An antibody Fv against a Burkholderiales Arm DNA-binding domain-containing protein

The starting design is an antibody Fv whose loops lie across the strands and connecting loops of its target, an Arm DNA-binding domain-containing protein from Burkholderiales.

The target sequence, possibly one domain of the protein: MSSRSLHRLNAVKVTKEVAPGYHADGGGLYLQISPSGSRSWIFRFTLAKRSREMGLGPLSAISLAEARSEAARCRKLLLNGVDPIDDRKTRVGHYCAKA

The starting design: VH: QVQLVQSGAEVKKPGSSVKVSCKASGYTFTSAAINWVRQAPGQGLEYLGIILPHLDQANYNEKFKGRVTITADKSTSTAYMELSSLRSEDTAVYYCARPKDDSSPKDWGLSVWGQGTMVTVSS VL: DVVMTQSPLSLPVTLGQPASISCRSSQSLLDDFGNTRLYWFQQRPGQSPRRLIYQASNRDSGVPDRFSGSGSGTDFTLKISRVEAEDVGVYYCMQQRQLPYTFGQGTKLEIK

Here is the predicted structure of the unmutated complex.
Amino acid sequence: MSSRSLHRLNAVKVTKEVAPGYHADGGGLYLQISPSGSRSWIFRFTLAKRSREMGLGPLSAISLAEARSEAARCRKLLLNGVDPIDDRKTRVGHYCAKA
Amino acid sequence: QVQLVQSGAEVKKPGSSVKVSCKASGYTFTSAAINWVRQAPGQGLEYLGIILPHLDQANYNEKFKGRVTITADKSTSTAYMELSSLRSEDTAVYYCARPKDDSSPKDWGLSVWGQGTMVTVSS
Amino acid sequence: DVVMTQSPLSLPVTLGQPASISCRSSQSLLDDFGNTRLYWFQQRPGQSPRRLIYQASNRDSGVPDRFSGSGSGTDFTLKISRVEAEDVGVYYCMQQRQLPYTFGQGTKLEIK
């Protein structure tokens, strides 16, 4: 079910949650906890009727606040029809879309 | 091959504790969460808790609050479940189980199971 | 906790006939990412549980194609198109939508 609320996570939850899966913050931002316990930020979006996702980095390097800032930037790109994955490749190079 | 081999059967008196081991082989121990599930004779499956060995973080079913402790020893690739203040109702087969690995985000369920450890609590 | 309710709890079946087991959850098992966190297990007499189906409808490797899972939201079904003697055992559904993970009561499948 699509969620329109933002900021559903908090600093305690992002460090203490143990359940493998995707934990939504809202607005396309998720904390992914892998079976091994690795914690990564995922931004999922739809552009031209295709769902895509991009990694924003591990929790060890990217805080919740930083992930939220990047997700907000990506949402603005989408309002202008710009694919955030393509934009990142132009800015910093060598990023790959994850299917 | 991926295996979870558990410690042998135990007979315990009420009020004592039991510690069941679950030794992993055939994969990197820290690559998957270890879950614990029990089954009383003739009954269904009941979840006890989970540990992420990579982070040494655990979560427990509140039904067992204060009585269950789940730990991991990376040096021996072994997870442990300890249940204290044993009662006759704790008589059960105790299982450890894990997902396959990180390679499939759709397949994070309990695909690999240990053989089970019978714990009998009687006076 | 998410309550998982199976029916029937006892399922006598004639060899070669189909079997159907229902599982209902007290809340949706669809996570925010679109995954349905519902699993099916078989436990043969004297053995550990064996996973059959992951995420409602995906058959595990090595599971015969006579087993199929379906459903979404709160209502799920495991079907066996043609029961064989080796299918005797207890079948459990499990939710992985939230901790603690919970199981249905089990359905004991027997040959008439």

Numbering runs sequentially along each chain, with no antibody scheme. Every structure and outcome here is a computed prediction, with no binding experiment behind it.

The heavy chain gathers around target Pro35 and Ser36 and reaches across to target Val18 and Pro20. The light chain meets target Ala19 and a strand surface bearing target Tyr22 and Tyr30. Each step makes one mutation in the current lead, initially this design, and only a variant that ranks higher replaces it.

What happens when we mutate heavy-chain Trp108 to Ile? The tryptophan, in CDR-H3, spreads over target Pro20, Gly21 and the stretch from Gln32 to Pro35. The variant ranks lower. Isoleucine reaches only the prolines, which suggests that a hydrophobic side chain also needs breadth to cover this surface.

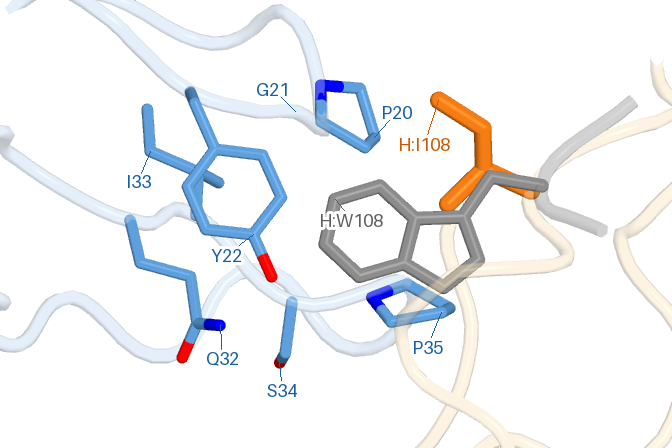
Heavy-chain Trp108 to Ile, with the old side chain gray, the new one orange, and target residues including Pro20, Gln32 and Pro35 blue. These views use one predicted model apiece and draw its polar contacts as dashes; the text follows the consensus of the predictions, so the two can differ.

How does heavy-chain Pro99 to Glu fare? This CDR-H3 proline rests against target Pro35. Predicted affinity is far lower. The variant cannot be placed reliably on the target, so its contacts are unknown, but a charged group plausibly suits this nonpolar contact poorly.

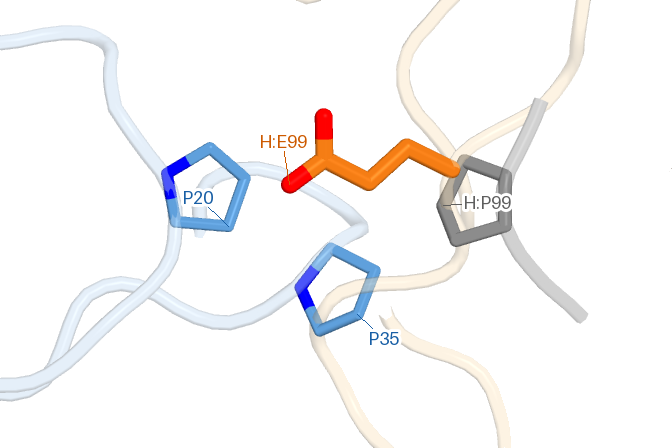
Heavy-chain Pro99 to Glu, with the variant laid onto the earlier pose beside target Pro20 and Pro35.

What about heavy-chain Ala32 to Leu, in CDR-H1, where the alanine only grazes target Pro35 and Ser36? This variant ranks higher and becomes the current lead. Leucine makes equally faint contact, but neighbouring heavy-chain Ala33 now settles against target Pro35, while heavy-chain Trp108 loses target Gly21. The benefit may come from a small adjustment in how the loop sits.

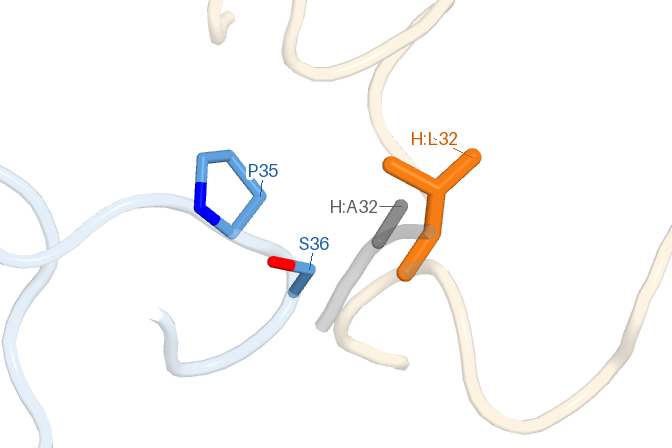
Heavy-chain Ala32 to Leu near target Pro35 and Ser36.

What follows from light-chain Phe33 to Leu? The CDR-L1 ring lies against target Tyr22, Tyr30, Ile42, Arg44 and Glu53. The result scores far below the current lead. No dependable pose emerges, so we can only infer that a smaller, nonaromatic side chain fails to fill the ring's place.

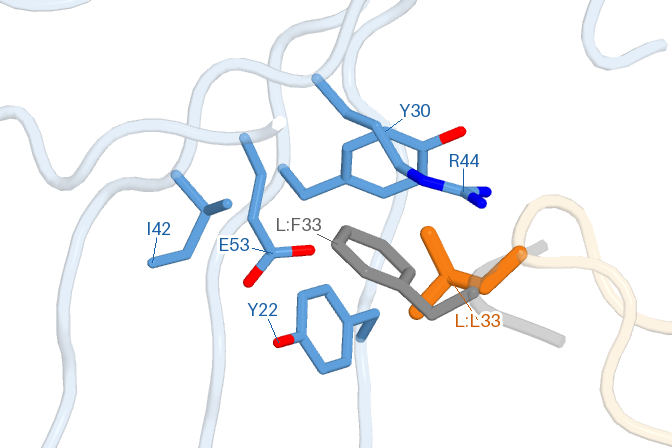
Light-chain Phe33 to Leu among target Tyr22, Tyr30, Ile42, Arg44 and Glu53.

Where does heavy-chain His54 to Asn land? The histidine, in CDR-H2, just brushes target Ser36. The ranking is about the same, and histidine stays. Asparagine brushes the same serine, so neither side chain seems to contribute much there.

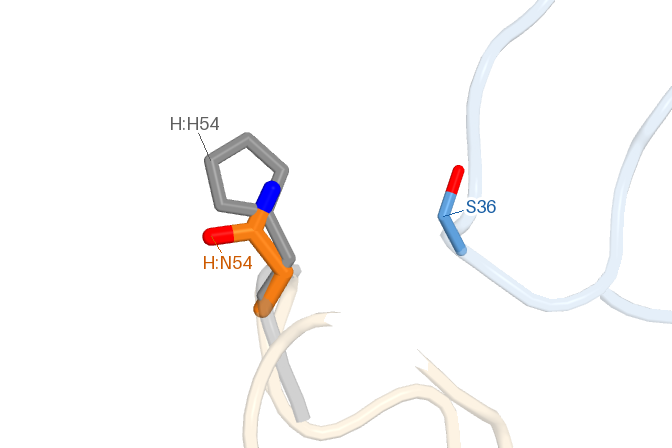
Heavy-chain His54 to Asn beside target Ser36.

What would you expect from light-chain Arg37 to Tyr? This CDR-L1 arginine hydrogen-bonds to the backbone of target Pro20 in the starting design, but in the current lead it only skims target Tyr22. Predicted affinity is higher, and the mutation is carried forward. The new tyrosine also skims target Tyr22, and heavy-chain Trp108 regains target Gly21. An indirect improvement in packing is possible, though the tyrosine's own contacts do not explain the gain.

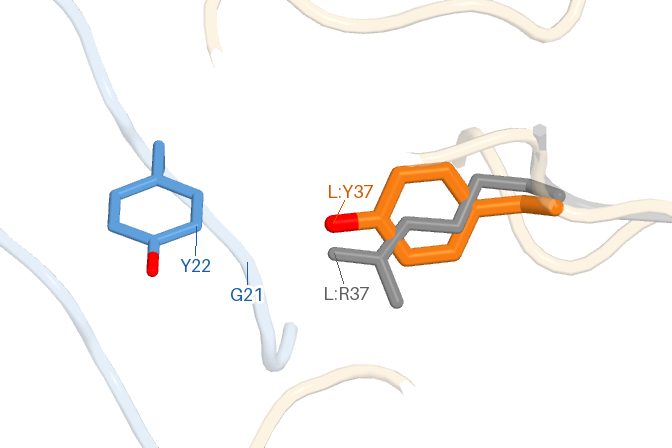
Light-chain Arg37 to Tyr near target Gly21 and Tyr22.

How does the interface take heavy-chain Gln57 to Lys? From CDR-H2, the glutamine hydrogen-bonds to target Arg39 and the backbone of target Thr15. This step ranks lower. Lysine keeps the backbone bond and adds contact with target Val18, but it brings a positive charge close to target Arg39, and that repulsion probably outweighs the added packing.

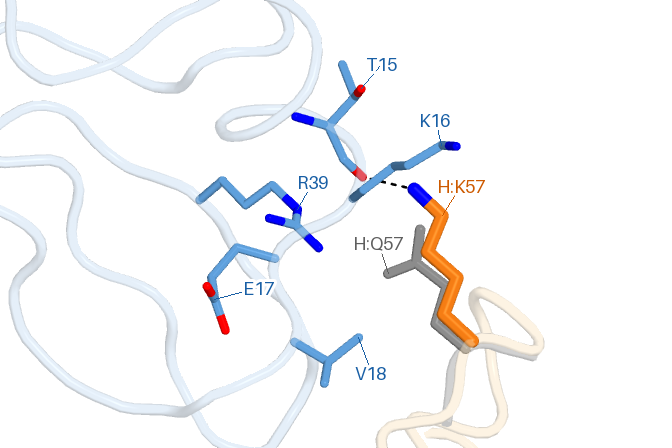
Heavy-chain Gln57 to Lys with target Thr15 through Val18 and Arg39.

What does heavy-chain Ile50 to Asp do? In the current lead, this CDR-H2 isoleucine leans on target Pro20. The variant ranks far lower. Aspartate finds no lasting contact, and the Fv shifts on the target. Heavy-chain Ala33 trades its hold on target Pro35 for a hydrogen bond to target Ser36, heavy-chain Leu52 moves from target Val18 to Ser36, and heavy-chain Asp102 gains a bond to target Ser38. The new contacts apparently cannot make up for losing the original hydrophobic fit.

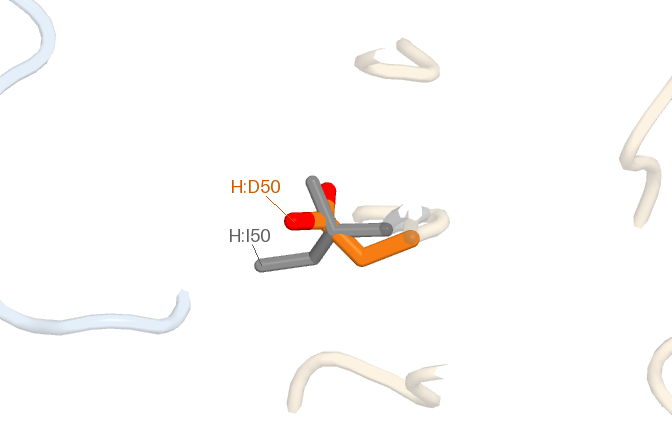
Heavy-chain Ile50 to Asp, with the old binder laid onto the new pose and no target residue close enough to draw.

And heavy-chain Ala33 to Pro? This CDR-H1 alanine sits against target Pro35, and their backbones share a hydrogen bond. The variant scores below the current lead. Proline keeps the packing but has no amide hydrogen to donate, and the lost bond is the likely cost. Elsewhere, heavy-chain His54 and Gln57 gain contacts, while heavy-chain Ile50, Pro105 and Trp108 lose their packing against target Pro20, Tyr22 and Gln32, respectively.

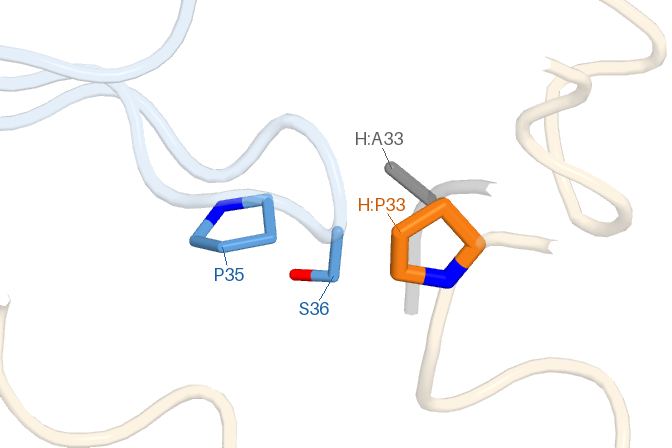
Heavy-chain Ala33 to Pro beside target Pro35 and Ser36.

What comes of heavy-chain Gln57 to Leu, given the glutamine's hydrogen bonds to target Thr15 and Arg39? Predicted affinity is essentially unchanged, and glutamine stays. Leucine gives up those bonds and lies against target Lys16. The bonds therefore look replaceable, which supports charge as the trouble with lysine.

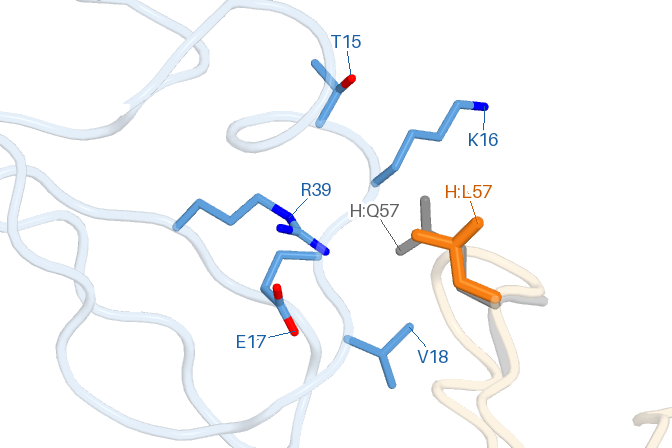
Heavy-chain Gln57 to Leu with target Thr15 through Val18 and Arg39.

How does light-chain Asp32 to Trp compare? In the current lead, this CDR-L1 aspartate forms a salt bridge with target Arg4, both touches and hydrogen-bonds to target Tyr30, and bonds through its backbone to target Arg44. The mutation ranks lower. Tryptophan preserves the packing and the backbone bond but loses the salt bridge and the bond to the tyrosine, suggesting that polar partners matter more here than bulk.

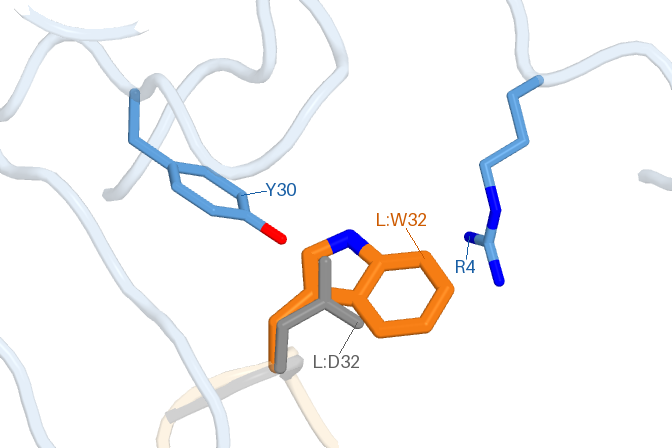
Light-chain Asp32 to Trp near target Arg4 and Tyr30.

What if we mutate light-chain Leu99 to Asp? The leucine, in CDR-L3, covers target Ala19. Predicted affinity falls far below that of the current lead. Aspartate loses this contact and sits near target Glu17, so it probably pays for both lost packing and repulsion between negative charges.

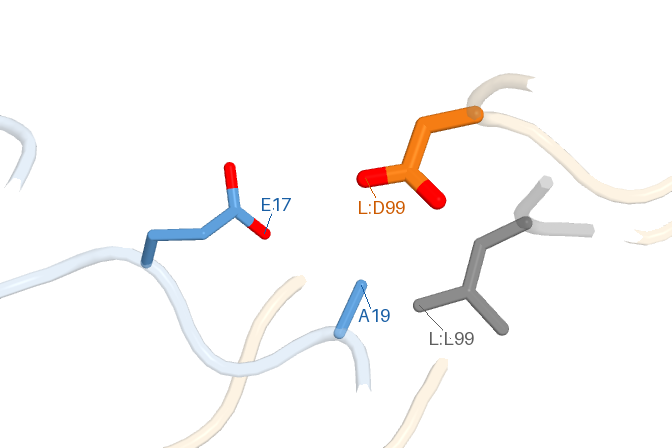
Light-chain Leu99 to Asp beside target Glu17 and Ala19.

Where would you place light-chain Phe33 to Val? Recall that the ring contacts target Tyr22, Tyr30, Ile42, Arg44 and Glu53. The variant ranks far lower. Valine retains only target Tyr22 and Arg44, and heavy-chain Ala33 also loses its packing against target Pro35. The short, branched side chain seems unable to span the site.

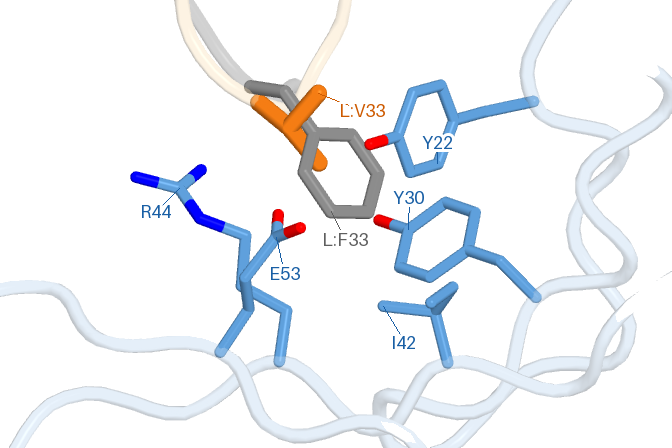
Light-chain Phe33 to Val among target Tyr22, Tyr30, Ile42, Arg44 and Glu53.

How about light-chain Phe33 to Met, which puts a long, flexible side chain on that same patch? It too scores far below the current lead. Methionine reaches all the ring's partners except target Ile42. Taken with leucine and valine, this suggests that the site favors a flat aromatic ring, and that merely touching most of the same residues is insufficient.

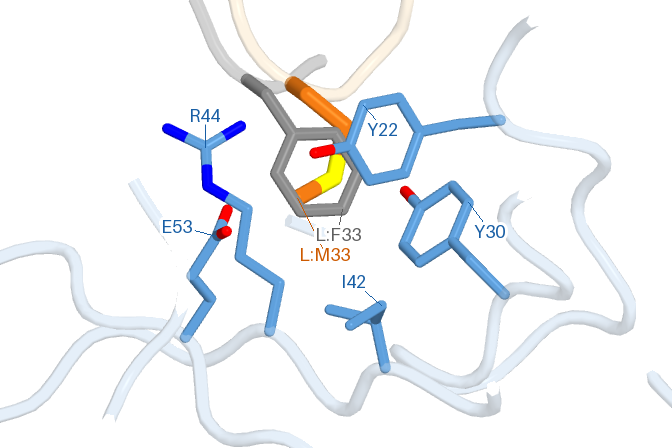
Light-chain Phe33 to Met among target Tyr22, Tyr30, Ile42, Arg44 and Glu53.

What is the effect of heavy-chain Asp101 to Ser? This CDR-H3 aspartate has no consistent contact with the target. The variant scores above the current lead and takes its place. Serine makes only glancing contact with target Pro35, too little to explain the result. Removing a charge with no target partner near the interface may help.

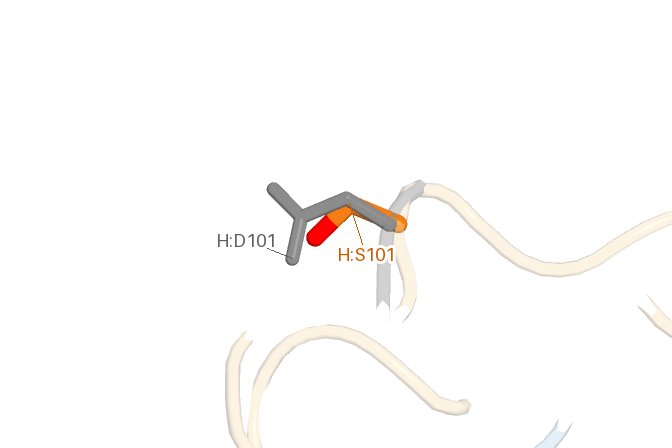
Heavy-chain Asp101 to Ser, with no target residue close enough to draw.

What happens with light-chain Asp31 to Glu? The aspartate, in CDR-L1, lightly touches target Tyr22. Predicted affinity is far lower. Glutamate forms a salt bridge with target Arg44, but light-chain Asp32 loses its backbone bond to that arginine and its packing against target Tyr30. Light-chain Phe33 leaves target Tyr22 and picks up target Ser51 and Arg52. One extra methylene seems to buy a salt bridge at the expense of the surrounding loop's fit.

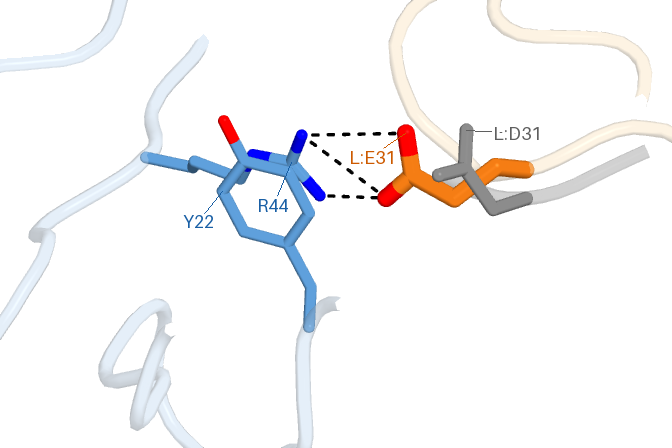
Light-chain Asp31 to Glu near target Tyr22 and Arg44.

The best design of the series carries heavy-chain Ala32 to Leu, heavy-chain Asp101 to Ser and light-chain Arg37 to Tyr. It ranks far higher than the starting design, and its interface is predicted with confidence.

Its sequence: VH: QVQLVQSGAEVKKPGSSVKVSCKASGYTFTSLAINWVRQAPGQGLEYLGIILPHLDQANYNEKFKGRVTITADKSTSTAYMELSSLRSEDTAVYYCARPKSDSSPKDWGLSVWGQGTMVTVSS VL: DVVMTQSPLSLPVTLGQPASISCRSSQSLLDDFGNTYLYWFQQRPGQSPRRLIYQASNRDSGVPDRFSGSGSGTDFTLKISRVEAEDVGVYYCMQQRQLPYTFGQGTKLEIK

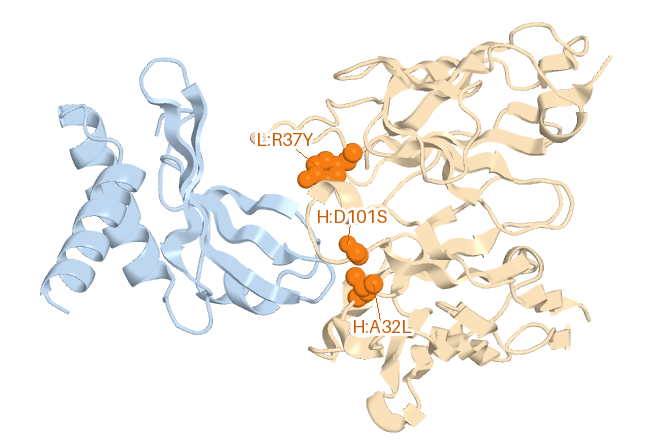
The whole final complex, with the target pale blue, the binder pale orange, and side chains that differ from the start as orange spheres.

So what does this target want from a binder? The predictions favor broad aromatic side chains at light-chain Phe33, against target Tyr22 and Tyr30, and at heavy-chain Trp108, across target Pro20 and Pro35. Around them they favor nonpolar contacts from heavy-chain Ile50, heavy-chain Pro99 and light-chain Leu99, a backbone free to donate a hydrogen bond at heavy-chain Ala33, and short aspartates at light-chain positions 31 and 32.

The predicted gains lie at the margins of contact, with leucine at heavy-chain 32, serine at heavy-chain 101 and tyrosine at light-chain 37, while heavy-chain 54 and 57 tolerate the neutral replacements tried. The predictions disfavor swapping the aromatic anchors for aliphatic side chains, putting acids into the nonpolar contacts, and placing like charges beside target Glu17 or Arg39.